# Design review: an antibody Fv against an Austwickia glutaredoxin family protein

The starting design is an antibody Fv that engages a glutaredoxin family protein from Austwickia, mainly through its heavy chain.

Starting design: VH: QVQLVQSGAEVKKPGSSVKVSCRASGGAFSIDLFSWVRQAPGQGLEWMGGILPVFGTAHYAQKFQGRVTITADASTSTAYMELSSLRSEDTAVYYCARFVSWYYYPDDDESENTTYWGQGTLVTVSS VL: AIRMTQSPSSVSASVGDRVTITCRASQSIRKFLAWYQQKPGKAPKLLIYSASNLESGVPSRFSGSGSGTDFTLTISSLQPEDFATYYCQQYFSSPQTFGPGTKVDIK

Target: MSMSVGDRRPRVVLMSIPDCHLCDLAREVVREVAGTAGVGWSECDLTESGAADPAWWDEVPLVLVDDVVVCRLRVDESLLREALAR

Co-folded model of the target and the binder:
């Protein structure tokens, strides 16, 4: 029941880069699922976070729930819902 | 509340290694960039390298390539920096720094872009 | 690696003075520049990120400007607590790099 130290940070995080079609698709799924569940979410643009290595850019999009990766590259709506239900 | 607590000061002999820990609390550990920055007495800030824990791959400044290893352990929310083959010139305060950059939804006014710093770890290399 | 320079290396100023520090990158870093304040024996403190955005809790007398290769930190009316060393840092590309610092001393 204890709140995490990051209480202001939403449970759902999308990691992305600009001009990334898969990231745009992932964002749409995250927006819908998080919205339906009534939870906020956040997005981290790797190009703005100081993680400017293109090798890391090949790893996005990533979706995390409670600091655990639940989807890579293609976001599975049912996996995301399942992670949020926990 | 975000905190970075580093391991204590160390005195080392030339040729040995030092491993400094940085325990993070608050926020989502795996998705923030953890960097190591050192400062020799009376000198400026020198970036050594960094890691994004979710990817597990570290990047290093060329000067330290081959002598420094940066790692992260998500299970303990702890980042590490190990510097080998120590010389007297490596005497410095070693800082961990956590760079956070987030845009929040659905509230468009919420974002976070900041750097949190550990308290620093003095490593003294002397014969 | 992107080389960062700062000017001046030091400045002596009085309380109430306007202080301007410049930072130059060896290639474009767009807006990905931070300014830090550091006092002796303490970790650096973030003042400005994204070249011009003031960090929460930082007094409004601090401001930043610039993009590309040329950046400026301005303290509009220097206060006693502002005597410190100031560093710029680019975080546009790895490896990140700091400027050499500018020491602001009391005159």
């Amino acid at each position: 029941m204890s709140m995490s130290v990051g209480d202001r940070r939403p449970r759902v995080v999308l990691m992305s880069i600009p001009d990334c079609h898969l990231c745009d698709l992932a964002r749409e799924v995250v927006r819908e699922v998080a919205g339906t569940a009534g939870v906020g979410w956040s997005e981290c643009d790797l190009t703005e976070s100081g993680a400017a290595d293109p090798a890391w850019w090949d790893e996005v999009p990533l979706v995390l729930v409670d600091d655990v990766v639940v989807c890579r590259l293609r976001v599975d709506e049912s996996l995301l819902r399942e992670a949020l239900a926990r | 509340q975000v905190q970075l607590v580093q391991s204590g000061a160390e005195v080392k002999k030339p040729g040995s290694s030092v491993k400094v820990s940085c325990r993070a609390s608050g926020g989502a550990f795996s998705i923030d960039l953890f960097s190591w920055v050192r400062q020799a007495p009376g000198q400026g800030l020198e970036w050594m390298g960094g890691i994004l824990p979710v990817f597990g791959t570290a990047h290093y400044a060329q000067k330290f390539q081959g002598r420094v290893t940066i790692t992260a352990d998500a299970s303990t929310s702890t980042a590490y920096m190990e510097l080998s083959s120590l010389r007297s010139e490596d005497t410095a305060v070693y800082y961990c720094a956590r760079f956070v950059s987030w845009y929040y939804y659905p509230d468009d006014d919420e974002s976070e872009n900041t750097t949190y710093w550990g308290q620093g770890t003095l490593v003294t290399v002397s014969s | 690696a992107i080389r960062m320079t700062q000017s001046p290396s030091s400045v002596s100023a009085s309380v109430g003075d306007r202080v301007t520090i410049t930072c130059r990158a060896s290639q474009s870093i767009r807006k990905f520049l931070a300014w830090y304040q550091q006092k002796p024996g303490k970790a650096p403190k973030l003042l400005i990120y994204s070249a011009s955005n003031l960090e929460s809790g930082v007094p409004s007398r601090f401001s930043g400007s610039g993009s590309g290769t040329d950046f400026t930190l301005t303290i509009s009316s220097l206060q006693p607590e502002d005597f410190a060393t100031y560093y710029c840092q680019q975080y546009f590309s790895s490896p990140q790099t700091f400027g050499p610092g500018t020491k602001v001393d009391i005159k």

Binder residues carry H: or L: for heavy or light chain and are numbered sequentially along each chain; target residues have no prefix. All structures and effects described here are computed predictions, and none is confirmed by experiment.

H:I31 and H:V54 cover a hydrophobic patch formed by strand residues V13, M15, L62 and L64. Beside it, H:L33, H:L52, H:F55 and H:H59 gather around the helical residue W56. CDR-H3 runs along a target strand, with backbone hydrogen bonds from H:Y103 to E43 and from H:Y105 to W41. The light chain meets E48 and G50.

Each variant is built on the baseline, the best design so far, and compared with it.

## 1. L:K31Y

L:K31Y is predicted to be tolerated, and the baseline stands. The CDR-L1 lysine forms a salt bridge with E48, whereas the tyrosine only grazes P18. The pose shifts, and H:S30 loses its hydrogen bonding to D67. Neither polar link appears essential.

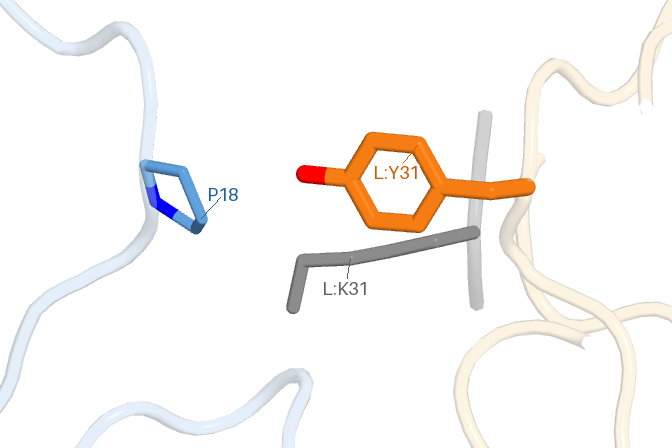
L:K31Y near target P18, with the old binder laid onto the new pose, the old side chain gray, the new one orange and the target blue. Dashes in these pictures mark polar contacts in a single prediction; the discussion ignores those that don't recur across predictions.

## 2. H:F55N + L:S94K

H:F55N + L:S94K ranks far lower. In CDR-H2, H:F55 nestles among L46, W56, E59 and L62. Asparagine stays against W56 and hydrogen-bonds to E59 and R72, but gives up the leucines. The new CDR-L3 lysine reaches A55, where serine had no stable partner, and the pose shifts. Polar bonds probably compensate poorly for lost hydrophobic burial, although the lysine may share responsibility.

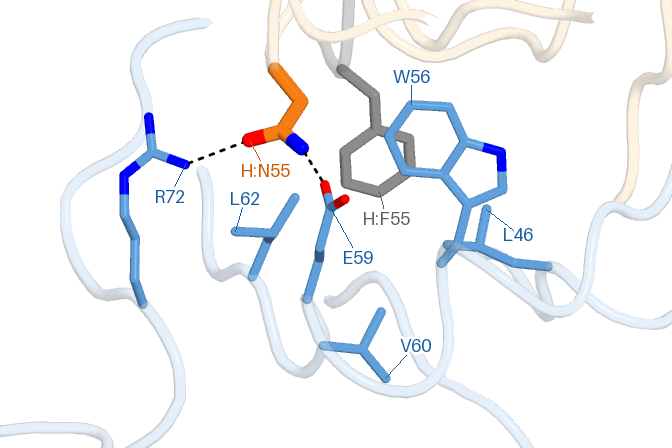
H:F55N among target L46, W56, E59, L62 and R72.

## 3. L:K31R

L:K31R leaves predicted affinity essentially unchanged. Arginine preserves the positive charge, yet loses the salt bridge to E48 and finds no lasting replacement. This again suggests that the bridge contributes little, as is common for charge pairs that compete with water.

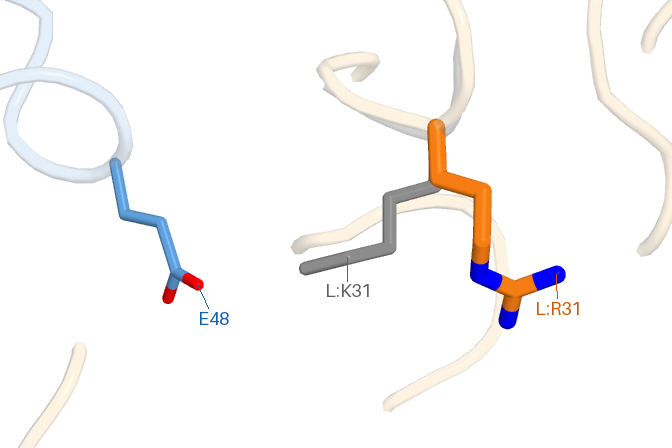
L:K31R and target E48.

## 4. H:F29L + H:Y103S

The predicted effect of H:F29L + H:Y103S is neutral. In CDR-H1, the phenylalanine's faint contact with D67 gives way to leucine resting against R9. In CDR-H3, serine keeps the main-chain hydrogen bond to E43. That bond needs no aromatic ring, which may explain why a much smaller residue serves.

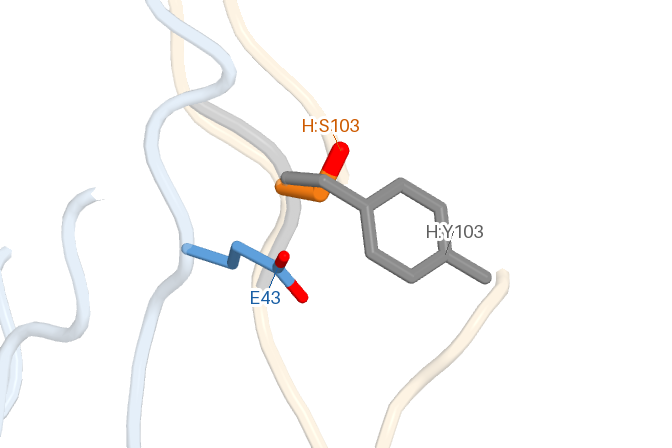
H:Y103S beside target E43.

## 5. H:Y104F + L:S93T

H:Y104F + L:S93T ranks level with the baseline. H:Y104 lies against P10, and the phenylalanine, lacking the hydroxyl, also meets V5 and S42. The CDR-L3 threonine brushes A52, where serine made no consistent contact. The extra contacts bring no evident gain, and neither mutation is kept.

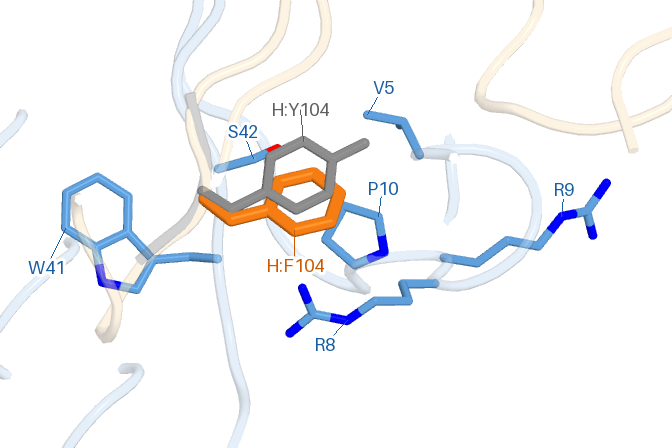
H:Y104F with target V5, P10 and S42.

## 6. H:Y104F

On its own, H:Y104F is also predicted to be tolerated. Either ring rests on P10, so the hydroxyl appears dispensable. The V5 and S42 contacts of the previous variant do not recur, making them an unreliable feature of this mutation.

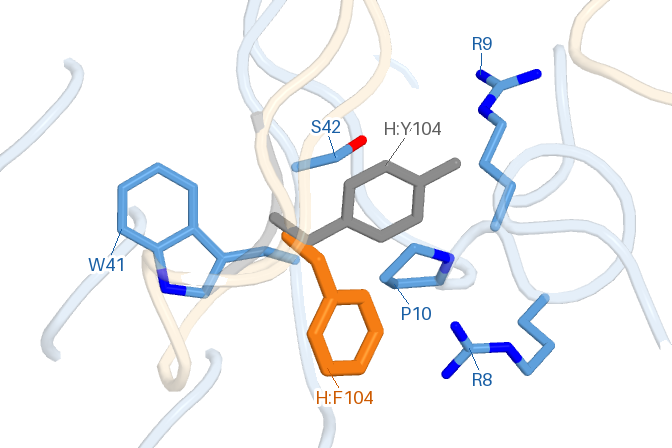
H:Y104F with target R8, R9, P10, W41 and S42.

## 7. H:H59N + H:V100Q

With H:H59N + H:V100Q, the ranking hardly moves. H:H59 hydrogen-bonds to D53 and sits against D53 and W56, while the smaller asparagine scarcely reaches them. Position H:100 trades a marginal contact with R9 for one with G6. H:W102 also releases R9, and H:Y104 releases P10. The interface seems able to spare these contacts.

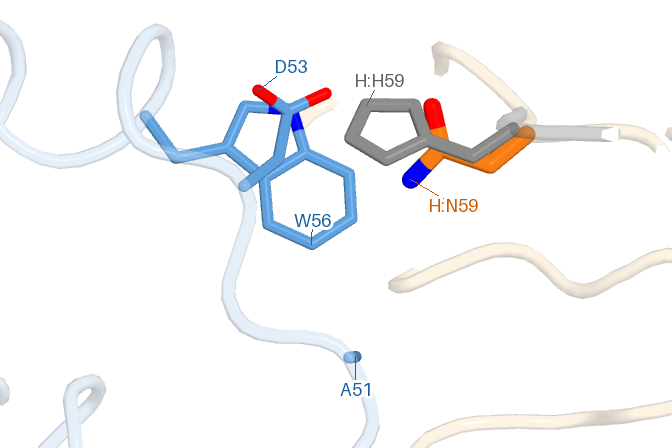
H:H59N near target A51, D53 and W56.

## 8. H:L52I

H:L52I ranks higher and becomes the baseline. Both isomers lean on W56 from CDR-H2, and the differences appear around them. H:F55 gains M15, H:T57 forms a backbone hydrogen bond with W56, and H:S101 meets E48, while H:S30 loses its backbone bond to D67. Isoleucine branches closer to the main chain, which may settle the loop more snugly against this hydrophobic surface.

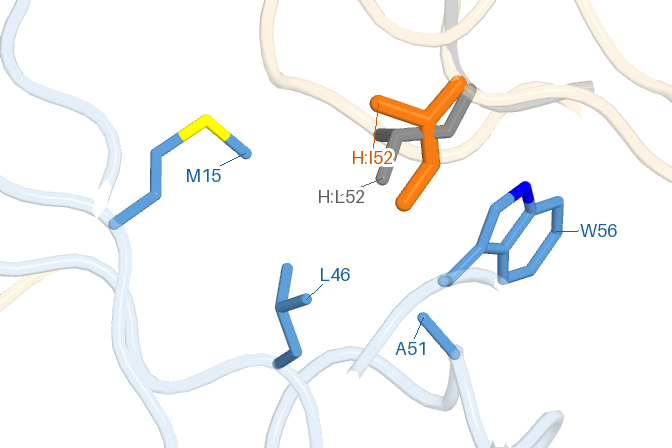
H:L52I among target M15, L46, A51 and W56.

## 9. H:F99N + L:K31Y

Predicted affinity increases with H:F99N + L:K31Y, and both mutations are carried forward. At H:99 in CDR-H3, the old and new residues alike only skim S49. L:Y31 replaces the salt bridge to E48 with a hydrogen bond and close packing, and H:Y116 gains contact with V5.

Tyrosine can offer glutamate both a hydroxyl donor and a flat surface. However, L:K31Y alone is neutral in variant 1, so the gain could come from H:F99N, from the pair, or from the tyrosine sitting differently in the H:I52 background.

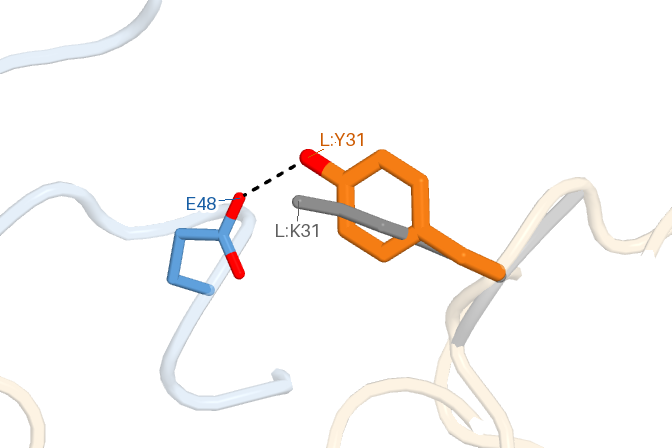
L:K31Y beside target E48.

## 10. H:G26L + H:F55H

H:G26L + H:F55H is predicted to be damaging. Position H:26 stays at the fringe, brushing D7 instead of R9. Histidine at H:55 hydrogen-bonds to the W56 backbone but loses the phenylalanine's packing against M15, L46, W56 and E59. Despite some gains elsewhere, the bonds from H:T57 to W56 and H:H59 to D53 also disappear. Together with variant 2, this suggests that H:55 needs hydrophobic bulk, though neither variant isolates it.

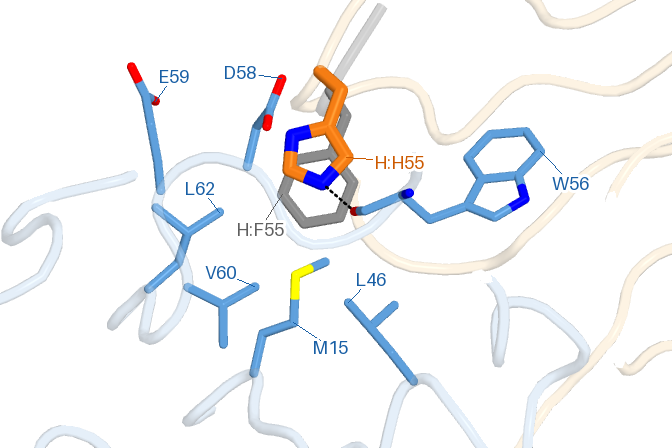
H:F55H among target M15, L46, W56, E59 and L62.

## 11. H:W102Y + H:Y103R

The predicted effect of H:W102Y + H:Y103R is positive, and the pair joins the baseline. By this stage H:W102 only grazes R8, E43 and C44, whereas tyrosine sits firmly against C44. Arginine preserves the backbone bond to E43. H:I31 regains V13, and H:Y116 loses V5.

The smaller ring may fit the strand better, and a positive charge may suit its acidic residues, although no arginine salt bridge appears. The two contributions cannot be separated.

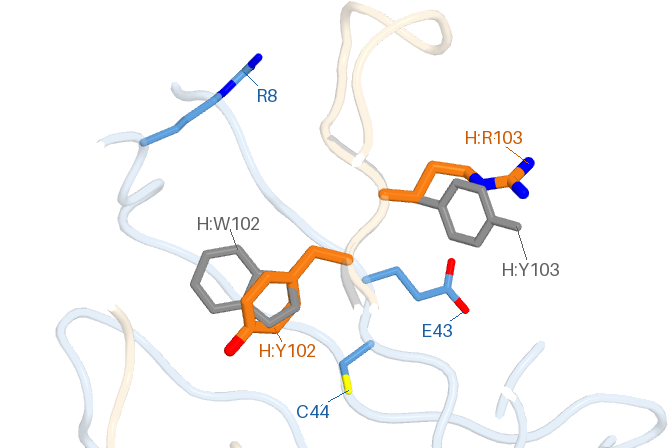
H:W102Y + H:Y103R with target R8, E43 and C44.

## 12. H:S101P

Predicted affinity decreases sharply with H:S101P. Proline retains the serine's contacts with E48 and S49 and adds C44. H:N99 closes on S49, while L:Y31 loses its packing against E48. These changes do not explain so large a drop. Proline restricts the backbone and removes both the amide hydrogen and the hydroxyl, which may strain CDR-H3 just before it pairs with the target strand.

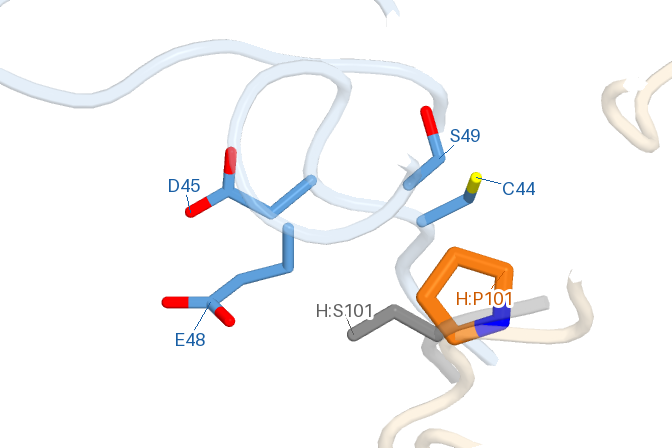
H:S101P with target C44, D45, E48 and S49.

## 13. H:Y105W + L:Y31D

H:Y105W + L:Y31D ranks about the same as the baseline. Like tyrosine, tryptophan lies against W41 and keeps the backbone bond to it. Aspartate at L:31 gives up the hydrogen bond and packing with the like-charged E48. Unless the tryptophan offsets that loss, the E48 contact matters less than variant 9 might suggest.

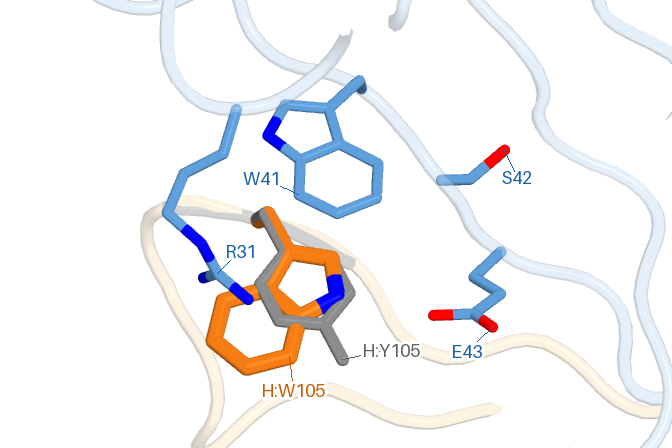
H:Y105W with target R31, W41, S42 and E43.

## 14. H:Y105L

H:Y105L is predicted to be tolerated, without displacing the baseline. Leucine maintains both the main-chain bond and the packing with W41. Aromaticity therefore seems unnecessary here, since an aliphatic side chain can also cover the tryptophan.

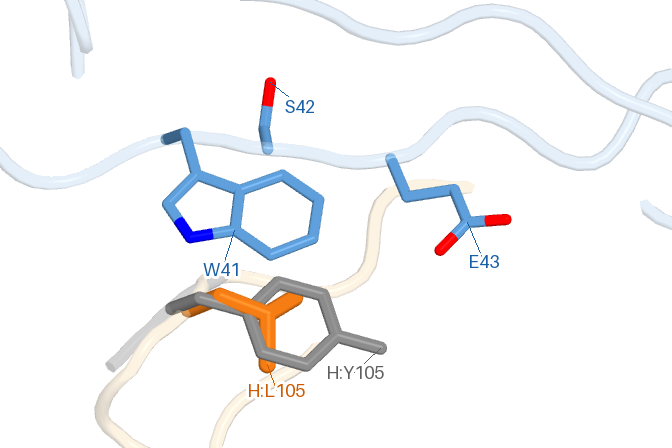
H:Y105L alongside target W41, S42 and E43.

## 15. H:L33A + H:R103Y

The predicted effect of H:L33A + H:R103Y is negative. H:L33 in CDR-H1 spans G50 and W56, but alanine meets only A52. The restored tyrosine keeps the E43 backbone bond and adds a hydrogen bond and packing with E48. The pose shifts, creating contacts such as H:W47 with D53 while separating H:F55 from L46 and breaking the H:T57 bond to W56. Lost support around W56 is a plausible cause, but removing the arginine may also count.

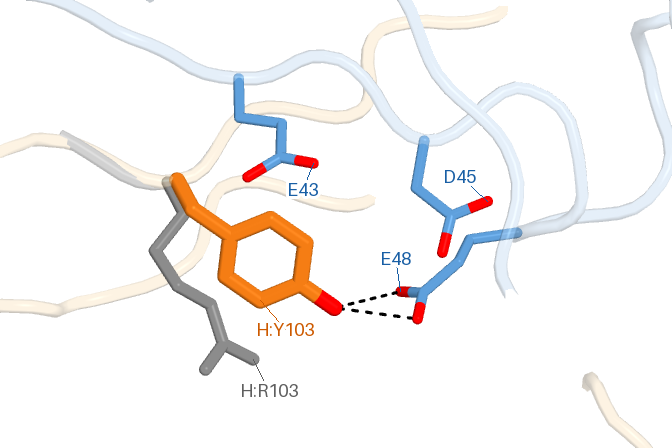
H:R103Y with target E43, D45 and E48.

## 16. H:I31V + L:Y91R

H:I31V + L:Y91R makes no clear difference to predicted affinity. Valine covers V13, M15 and L64 as isoleucine does and also meets C44, so a shorter branched residue appears sufficient. In CDR-L3, the tyrosine's packing against G50 becomes a glancing arginine contact with G50 and A52. H:N99 gains a hydrogen bond to the S49 backbone, and small gains and losses may cancel.

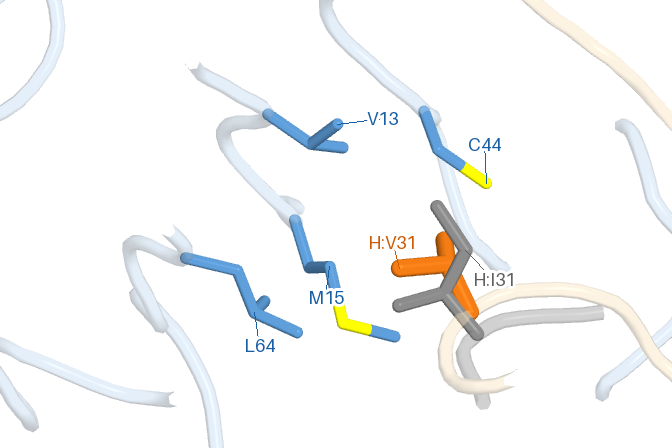
H:I31V among target V13, M15, C44 and L64.

## 17. L:Y91N

L:Y91N ranks alongside the baseline and is not kept. Asparagine rests against G50 just as tyrosine does. Glycine offers only backbone to touch, which may be why a large ring has no advantage.

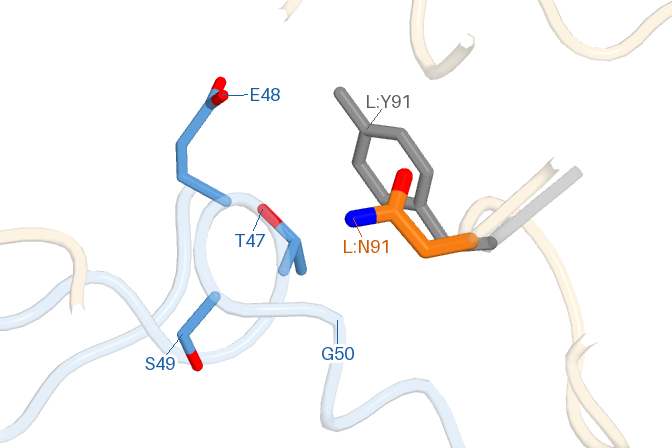
L:Y91N near target T47, E48, S49 and G50.

## 18. H:I52R + H:Y105H

H:I52R + H:Y105H is predicted to be severely damaging. Arginine keeps W56, reaches L46 and hydrogen-bonds to S49, but H:T57 loses its bond to W56 and L:Y31 lets go of E48. Histidine preserves the backbone bond and packing with W41 and adds S42. Because H:105 accepts other substitutions, the likelier cause is a long, charged side chain entering the hydrophobic cluster at H:52. Neither mutation is tested alone.

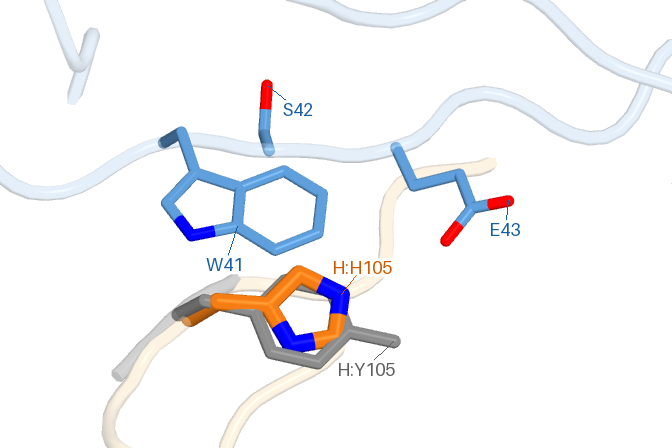
H:Y105H alongside target W41, S42 and E43.

## The final design

The best design is variant 11, which carries H:L52I + H:F99N + H:W102Y + H:Y103R + L:K31Y. It ranks far higher than the start, and its interface is predicted with confidence.

Final design: VH: QVQLVQSGAEVKKPGSSVKVSCRASGGAFSIDLFSWVRQAPGQGLEWMGGIIPVFGTAHYAQKFQGRVTITADASTSTAYMELSSLRSEDTAVYYCARNVSYRYYPDDDESENTTYWGQGTLVTVSS VL: AIRMTQSPSSVSASVGDRVTITCRASQSIRYFLAWYQQKPGKAPKLLIYSASNLESGVPSRFSGSGSGTDFTLTISSLQPEDFATYYCQQYFSSPQTFGPGTKVDIK

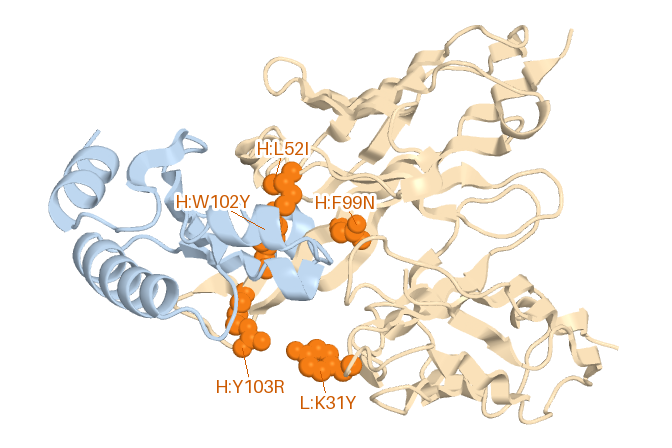
The whole final complex, with the target pale blue, the binder pale orange and side chains that differ from the start as orange spheres.

## What this target wants from a binder

The predictions favor hydrophobic coverage of W56 and the neighboring surface of V13, M15, L46, L62 and L64. Isoleucine is preferred to leucine at H:52, the only gain traced to a single mutation. The favored arrangement surrounds it with phenylalanine at H:55, leucine at H:33, valine at H:54 (never varied), and isoleucine or valine at H:31.

They also favor a CDR-H3 whose backbone pairs with W41 and E43. Serine is best retained at H:101, and tyrosine at H:102 with arginine at H:103 is advantageous as a pair. Further along there is more freedom: H:104 takes tyrosine or phenylalanine against P10, and H:105 takes tyrosine, tryptophan or leucine against W41.

Light-chain contacts with E48 and G50 appear permissive. L:Y31 is favored together with H:N99, but L:31 and L:91 both accept quite different side chains, and a salt bridge to E48 seems optional.

The predictions argue against proline at H:101 and, on the less direct evidence of paired mutations, against polar residues at H:55, arginine at H:52 and truncation of H:33. Every lower-ranking variant gains some new contact, so added contacts are a poor guide if the hydrophobic cluster or the CDR-H3 backbone may be disturbed.